# Nanobody mutants against the Escherichia coli Na(+)/H(+) exchanger YjcE

Target sequence: MWAFSAITGQKEEEAADLFMAKMAILSVQKTEQRLLRTSTENLDNELIMETGARVIGYMRRSEDDMSENDNSYICSGAKLERTFNLAALNARRAAIYQMRARQEVSDETLAKIVSELDVLETLIMDSR

Starting nanobody, numbered sequentially like the target: DVQLVESGGGSVQAGGSLRLSCAASGRTSSIDVVAWFRQAPGKEREFVVAIESDDSSTSYADSVKGRFTISVDNAKDTVYLQMNSLKPEDTAVYYCAAISVNGRRGRPVFYWGLGTQVTVSS

A model of the two together, with the target as the first chain:
């Protein structure tokens, strides 16, 4: 079983990408609804909905659909966009741990993905 | 695809200096962040430093601040890590990573080098 898991690490990572993206989209949608219900000064509903849709759009894209103008959103300094990006990142982290608990990914795949999520969190937090 | 080749590792005594290089080839225009990680025997790979390619913003791990400096030569598609005041605790395999932040389904794509050994003896 362990030799089979090592051979299937790339397949595990693709399954994890799909599940993490699904859970991240749901988390962004929940965050958007929370912000719309509790929106206060300096935010309007149109900006909240536009920013949420933009962040979700990245999570639905394959690499082949990328444009030059889209490269900055994950590292964007905008406060609202960072809120959605952190919600997505936290959902991806929870999702990969859930997959590990279900034995759908190896410890090696978990460690790789978690370390990558940790780098992303550092980049999002430092770009404030 | 992007390929990364690290070089410049070696053995030095504590207090010494080394300069690591990370040469990138392939589709380097898609790279948004270059980072260095290190892994000591029996430990997890840990973050050392990152530089963003568009504005040269840097982020250093606390353990290396003031001792390590990252820089870029865009003409050569090469990133350097200047390591000064080296300590035995810095002994590790150092890995260069290139990161494209608009990857699959919003998950960044990481490209990794094979690593270069740094050994600091007391």
């Amino acid at each position: 079983m362990w030799a089979f898991s090592a051979i299937t690490g790339q397949k595990e990572e693709e399954a994890a990408d799909l599940f993490m993206a699904k859970m991240a989209i749901l988390s962004v949608q929940k965050t958007e609804q929370r912000l719309l219900r509790t929106s206060t000064e300096n935010l309007d509903n149109e900006l909240i909905m536009e920013t949420g849709a933009r962040v979700i759009g990245y999570m639905r894209r394959s690499e082949d659909d990328m444009s030059e103008n889209d490269n900055s959103y994950i590292c964007s300094g905008a406060k609202l966009e960072r809120t959605f990006n952190l919600a997505a990142l936290n959902a991806r982290r929870a999702a990969i741990y859930q997959m590990r608990a279900r034995q759908e990914v190896s410890d090696e795949t978990l460690a790789k993905i978690v370390s990558e999520l940790d780098v992303l969190e550092t980049l999002i937090m430092d770009s404030r | 695809d992007v390929q990364l080749v690290e070089s410049g590792g070696g053995s030095v005594q504590a207090g010494g200096s080394l300069r690591l290089s990370c040469a990138a080839s392939g589709r380097t225009s898609s790279i948004d962040v270059v980072a260095w990680f290190r892994q000591a025997p029996g430990k997890e790979r840990e973050f050392v430093v990152a530089i963003e390619s568009d504005d040269s913003s840097t982020s250093y791990a606390d353990s290396v601040k003031g001792r390590f400096t990252i820089s870029v030569d865009n003409a050569k598609d090469t990133v350097y890590l200047q390591m000064n005041s080296l300590k035995p605790e810095d002994t590790a395999v150092y890995y260069c990573a290139a990161i494209s932040v608009n990857g699959r389904r919003g998950r960044p794509v990481f490209y990794w080098g094979l690593g270069t050994q740094v050994t600091v003896s007391s």

All structures and mutational effects below were inferred from computational predictions, and none was measured.

## CDR3 and its surroundings

The nanobody mutant p.Ser59Ala + p.Ile99His + p.Val101Asn + p.Pro108Ala ranked worse than the starting design, which served as the template. In the template, Ser59 hydrogen-bonded to target Asp126, Ile99 grazed target Val119, and Val101 and Pro108 rested against target Ile74 and Leu120, respectively. The mutant could not be placed reliably. Weakened hydrophobic contact was a plausible cause, but the four effects were inseparable.

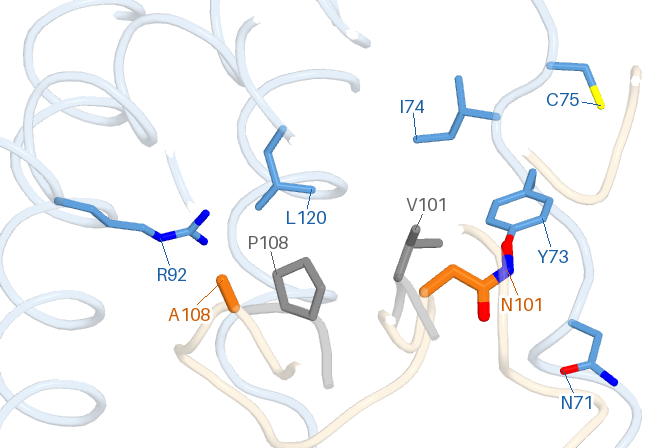
Nanobody p.Pro108Ala and p.Val101Asn near target Ile74 and Leu120, with old side chains gray, new ones orange and target residues blue. These views use one predicted model apiece and draw its polar contacts as dashes; the discussion ignores those that don't recur across predictions.

The mutation p.Ser100Thr was predicted to be neutral and was not kept. Neither side chain at this CDR3 position engaged the target consistently, so the added methyl group apparently had little to act on.

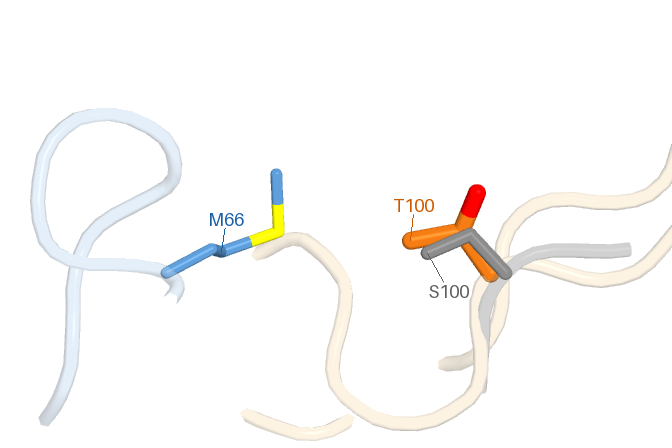
Nanobody p.Ser100Thr with target Met66.

Combining p.Asn102Gly + p.Gly103Pro + p.Pro108His + p.Phe110Asp was expected to reduce affinity sharply. Template Asn102 had touched target Met66 and Asn71 and hydrogen-bonded to Asn71 and the Asp70 backbone, while Gly103 skimmed target Glu63 and Met66. Pro108 had met target Leu120, and Phe110 had covered target Glu116 and Val119. No dependable binding mode emerged. A stiffened loop or an aspartate facing a glutamate could each have contributed.

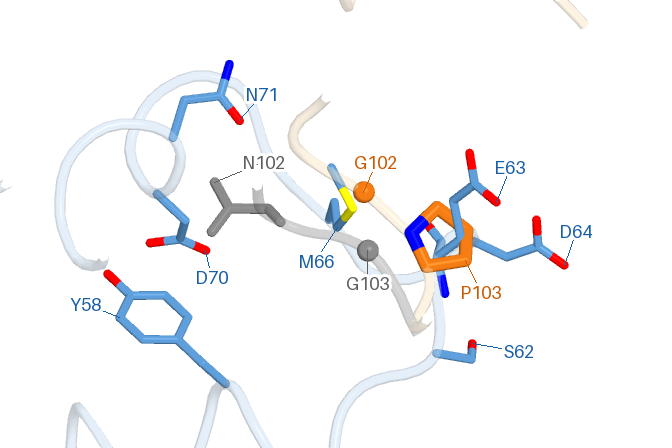
Nanobody p.Asn102Gly and p.Gly103Pro overlaid on the template's pose, near target Glu63, Met66, Asp70 and Asn71.

With p.Arg104Lys, the ranking was essentially unchanged, and the template stayed. Arginine had formed a salt bridge with target Asp17, whereas lysine paired with target Glu14 and lay against Glu63. This acidic patch seemed to offer interchangeable partners.

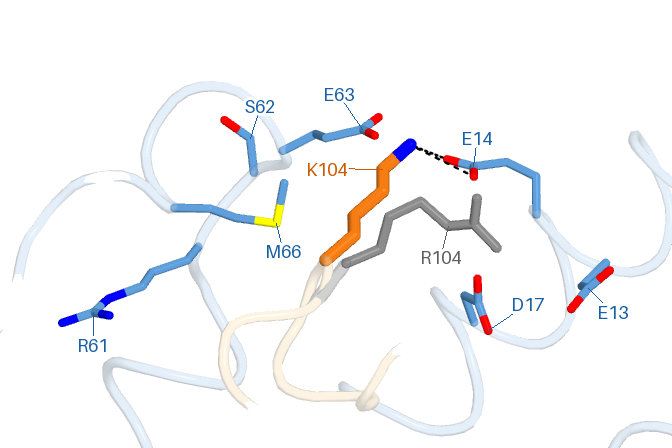
Nanobody p.Arg104Lys among target Glu14, Asp17 and Glu63.

The mutant p.Asn102Arg + p.Gly103Pro + p.Arg105Tyr + p.Gly106Leu was predicted to be strongly deleterious. Besides altering positions 102 and 103, it replaced Arg105, which lay against target Leu18 and Ala21 and used its backbone to hydrogen-bond to Arg61 and Arg92. It also replaced Gly106, whose backbone bonded to that of target Tyr58. The mutant's placement was uncertain, perhaps because these main-chain bonds required a loop shape that it could no longer adopt.

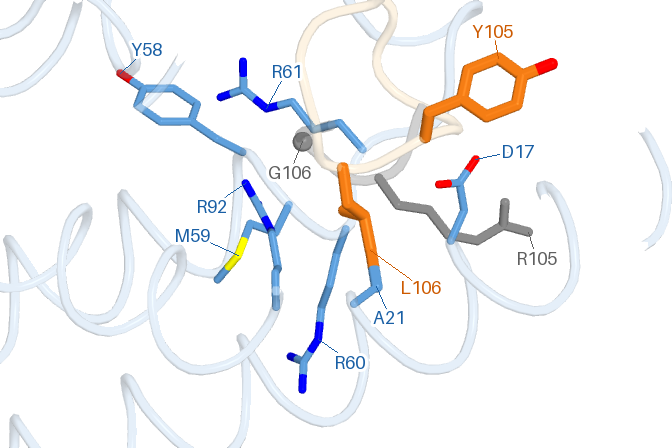
Nanobody p.Arg105Tyr and p.Gly106Leu near target Ala21, Tyr58, Arg61 and Arg92.

The substitution p.Phe110Val was expected to enhance affinity greatly, and this mutant became the template. Valine kept phenylalanine's contacts with target Glu116 and Val119 and added a hydrogen bond from its backbone to Glu116. The nanobody also shifted, bringing framework Phe47 against target Asp126 and letting CDR2 Glu52 bond to the backbone of target Cys75. The smaller side chain probably allowed a better seating on the helix, enough to outweigh the approach of nanobody Asp1 to the similarly charged target Glu63.

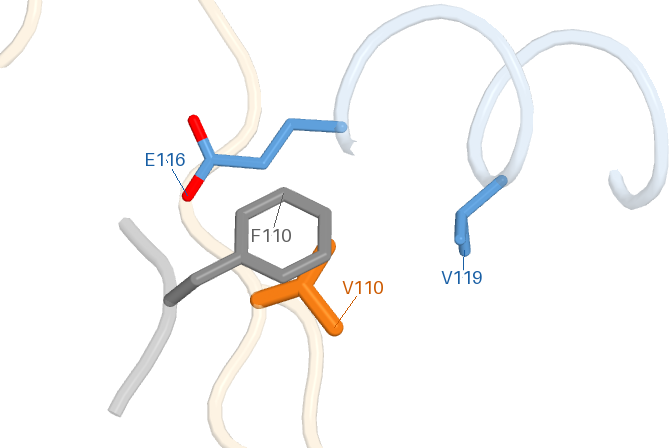
Nanobody p.Phe110Val against target Glu116 and Val119.

## CDR2 and the CDR3 tip

The mutant p.Thr58Ala + p.Ser59Trp + p.Asn102Arg + p.Arg104Asn ranked better and was carried forward whole. Position 58 remained out of regular contact. Ser59 had bonded to the backbone of target Asp126, whereas tryptophan spread over target Cys75, Leu123, Asp126 and Ser127 and bonded to the Leu123 backbone. Arg102 retained the contact with target Met66 and added Ser72, while Asn104 gave up salt bridges to target Glu13 and Asp17. The broad indole surface was a plausible source of the gain, but it was not tested alone.

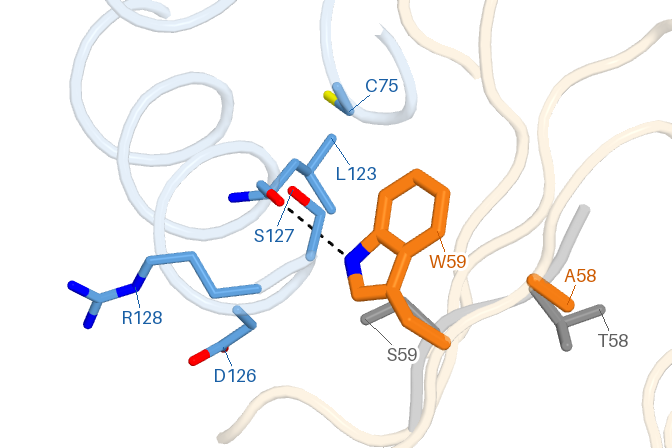
Nanobody p.Ser59Trp and p.Thr58Ala near target Cys75, Leu123, Asp126 and Ser127.

Introducing p.Arg102Tyr was predicted to be deleterious, so arginine stayed. Tyrosine kept the contact with target Ser72, exchanged Met66 for Tyr58, and hydrogen-bonded to target Glu81 and Asn85. These new bonds did not explain the decline. The loss of a flexible, positive side chain near an acidic target loop may have mattered.

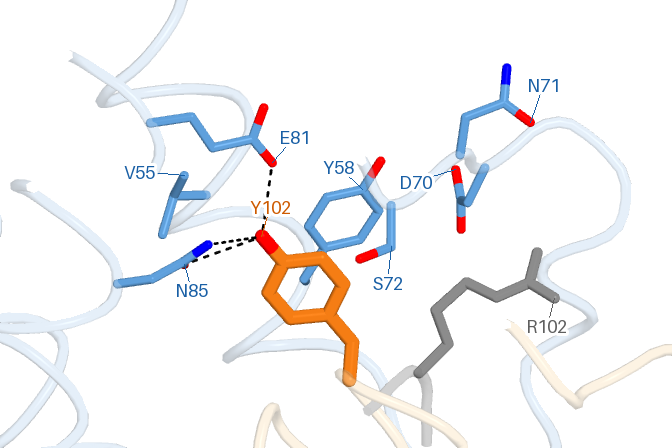
Nanobody p.Arg102Tyr with target Tyr58, Ser72, Glu81 and Asn85.

A large drop in predicted affinity followed p.Ala50Val + p.Glu52Asp + p.Val101Leu + p.Arg105Gln, and the set was discarded. Val50 made fuller contact with target Leu123 than alanine had, and Gln105 preserved the backbone bonds to target Arg61 and Arg92. Leu101 kept target Ile74 and gained Tyr58 and Asn71, but left Leu120. The shorter Asp52 lost glutamate's contact with target Tyr73 and its bonds to Ser76, and nanobody Trp59 disengaged from target Leu123. A loosened CDR2 was one possible explanation, though no single mutation could be blamed.

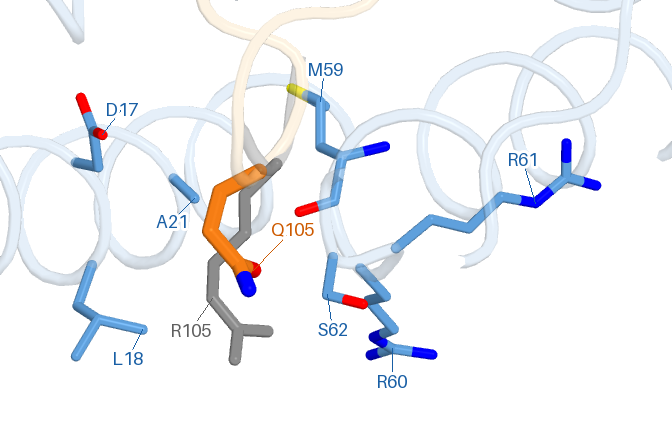
Nanobody p.Arg105Gln with target Asp17, Leu18 and Arg61.

The reversion p.Asn104Arg ranked level with the template and was not adopted. Asparagine had only brushed target Asp17, Arg61 and Glu63, whereas arginine lay against Asp17 and restored a salt bridge to Glu13. Nanobody Glu52 meanwhile lost a hydrogen bond to target Ser76. Position 104 therefore seemed to have contributed little to the earlier four-mutation gain.

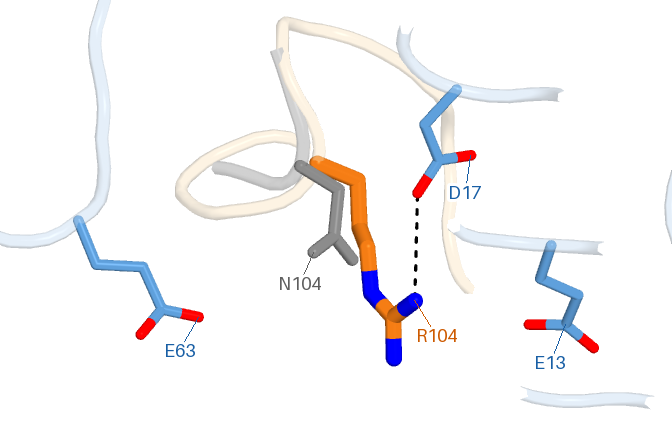
Nanobody p.Asn104Arg near target Glu13, Asp17 and Glu63.

The CDR2 mutation p.Asp54Ser was predicted to be beneficial and entered the template. Both side chains made only marginal contact with target Tyr73. Nearby, however, nanobody Asp32 and Glu52 gained contact with target Ile74, and Glu52 bonded to its backbone, although nanobody Arg107 lost a salt bridge to target Glu13. The benefit thus appeared indirect: removing one charge from an acidic CDR2 may have helped it settle against the target loop.

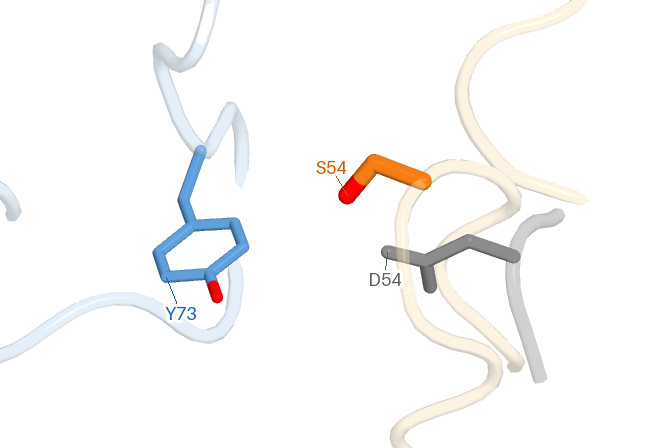
Nanobody p.Asp54Ser beside target Tyr73.

## CDR1 and the CDR3 flanks

No appreciable change in affinity was expected from p.Ser30Arg, which was left out. Serine in this CDR1 position had no persistent partner, and arginine only just reached target Asp64. Opposite charges at such an exposed edge presumably offered little.

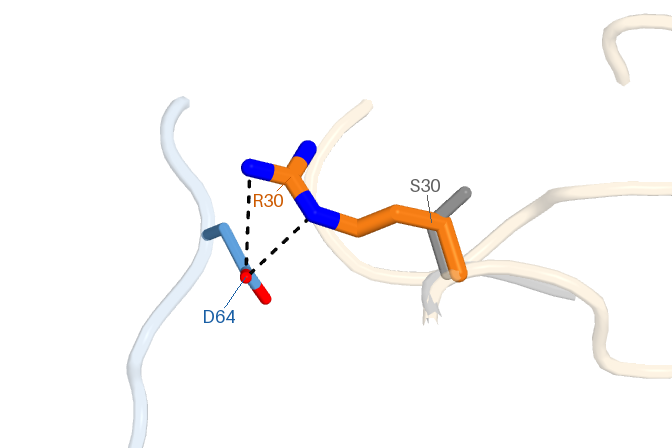
Nanobody p.Ser30Arg near target Asp64.

On its own, p.Val101Asn ranked worse, and valine was retained. Valine had nestled among target Tyr58, Ile74 and Leu120, of which asparagine kept only Ile74. Nanobody Asp55 also lost its hydrogen bond to target Tyr73. A polar amide was probably a poor match for this hydrophobic cluster.

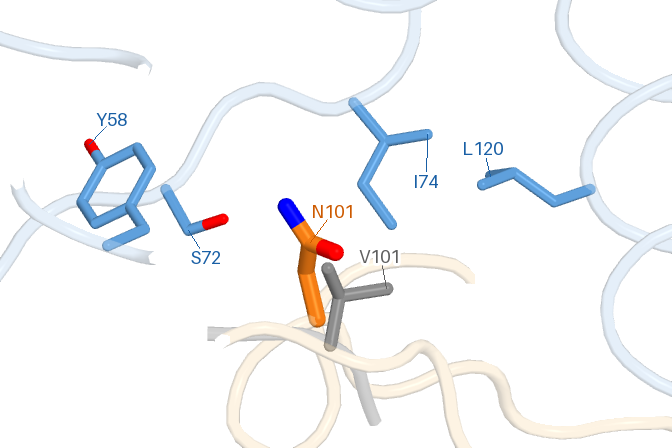
Nanobody p.Val101Asn among target Tyr58, Ile74 and Leu120.

The mutation p.Pro108His was expected to reduce affinity and was rejected. Proline had sat against target Glu116, Leu117 and Leu120. Histidine kept Leu120 but otherwise turned to target Ile74, with which nanobody Asp32 and Glu52 lost contact. Proline's compact ring likely fitted the helix surface while restraining CDR3.

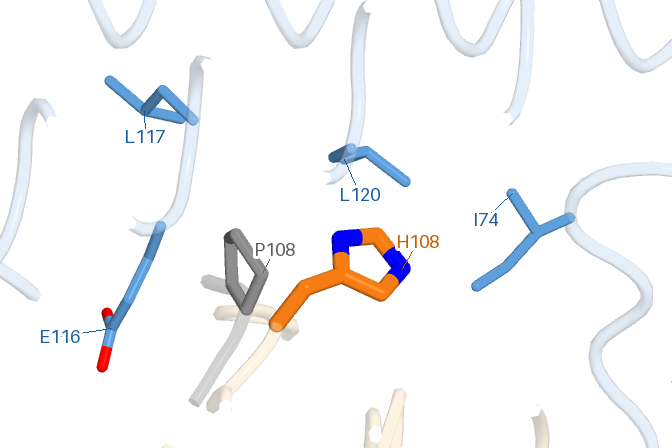
Nanobody p.Pro108His with target Ile74, Glu116, Leu117 and Leu120.

## The target loop at Tyr73–Ser76 and adjoining CDR3 contacts

The mutant p.Glu52Gly ranked far worse than the template. Glutamate had lain along target Tyr73 and Ile74, hydrogen-bonding to the backbone of Ile74, Cys75 and Ser76 and to the Ser76 side chain. Glycine maintained none of this, and nanobody Asp32 and Asp55 also lost interactions with the loop. The carboxylate appeared to have been an anchor for this part of the target.

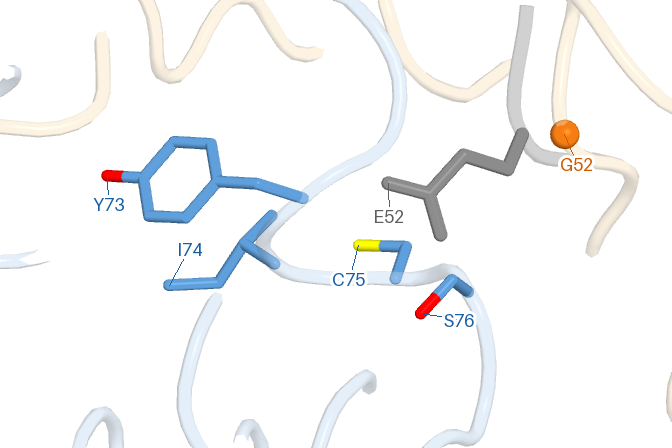
Nanobody p.Glu52Gly facing target Tyr73, Ile74, Cys75 and Ser76.

At the same position, p.Glu52Val was predicted to be deleterious, and glutamate stayed. Valine, which has no side-chain hydrogen-bond acceptor, lost the same interactions as glycine. The contacts did not show why its penalty was smaller. Together with the detachment of Asp52 earlier, this suggested that the site needed both reach and polarity.

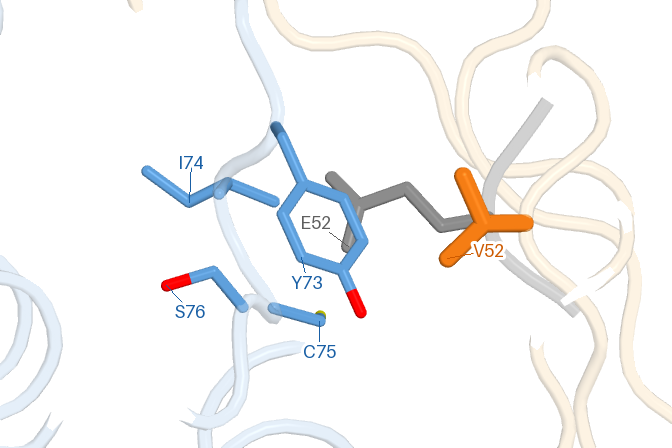
Nanobody p.Glu52Val facing target Tyr73, Ile74, Cys75 and Ser76.

For p.Glu52Thr + p.Val101Leu + p.Gly106Asp + p.Arg107Tyr, affinity was expected to fall steeply, and the template was unchanged. The set removed the Glu52 carboxylate, enlarged Val101 and put a charge at Gly106, close to target Tyr58, Met59 and Arg92. It also replaced Arg107, which had lain against target Met20 and formed salt bridges with Asp17 and Glu116. No credible complex was obtained, leaving the individual contributions unresolved.

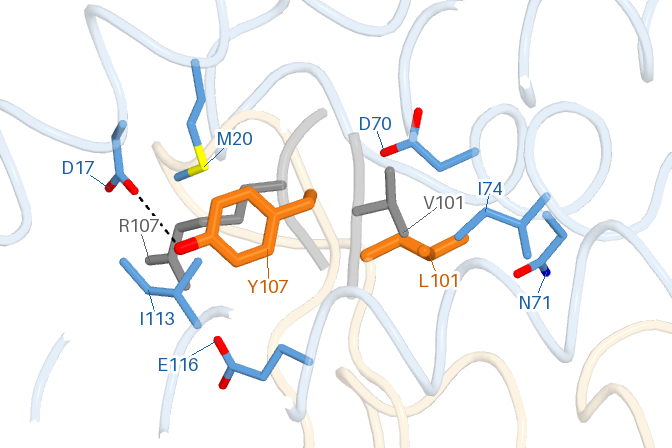
Nanobody p.Arg107Tyr and p.Val101Leu near target Asp17, Met20, Ile74 and Glu116.

The single mutation p.Gly106Leu was predicted to be strongly deleterious and was not kept. Glycine had made only light contact with target Tyr58, Met59 and Arg92. Leucine pressed against target Met59 and Tyr73, but the nanobody moved, separating its Asp32 from target Ile74, Phe37 from Leu123 and Glu52 from Tyr73. The position apparently lacked room for a bulky side chain or needed glycine's backbone freedom.

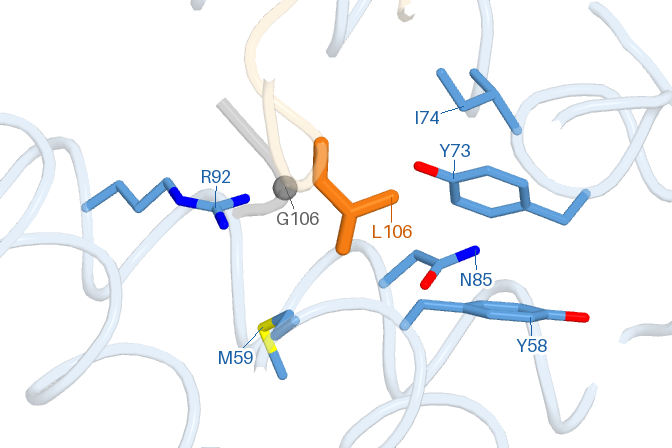
Nanobody p.Gly106Leu with target Tyr58, Met59, Tyr73 and Arg92.

## The resulting interface

The best design carried p.Asp54Ser + p.Thr58Ala + p.Ser59Trp + p.Asn102Arg + p.Arg104Asn + p.Phe110Val. It ranked far better than the start, and its interface was modelled with confidence.

Final nanobody: DVQLVESGGGSVQAGGSLRLSCAASGRTSSIDVVAWFRQAPGKEREFVVAIESSDSSAWYADSVKGRFTISVDNAKDTVYLQMNSLKPEDTAVYYCAAISVRGNRGRPVVYWGLGTQVTVSS

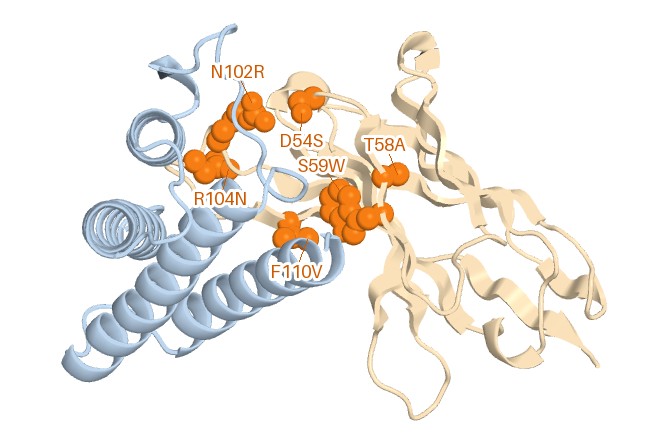
The final complex, with the target pale blue, the nanobody pale orange and side chains differing from the start as orange spheres.

The predictions favored a close, largely hydrophobic fit along the target helix bearing Glu116, Val119, Leu120 and Leu123. Single mutants supported valine over phenylalanine at nanobody position 110, proline at 108 and a compact nonpolar residue at 101. Nanobody Phe37, Phe47, Ile99 and Trp112 completed this surface. Trp59 bridged the helix and the neighboring target loop, although its benefit was seen only in combination.

Against target Tyr73–Ser76, the predictions favored the long hydrogen-bond acceptor Glu52, with serine preferred to aspartate at nanobody position 54. In CDR3 they favored glycine at 106 and arginine over tyrosine at 102. The backbone bonds of Arg105 and the salt bridges from Arg107 to target Asp17 and Glu116 were part of the final interface, but neither residue was tested alone. Nanobody positions 30, 100 and 104 tolerated the changes tried.

The changes to avoid, according to the predictions, were shortening or removing the acidic side chain at nanobody position 52, placing polar residues at 101 or 108, adding bulk at 106 and rewriting several CDR3 contact residues at once.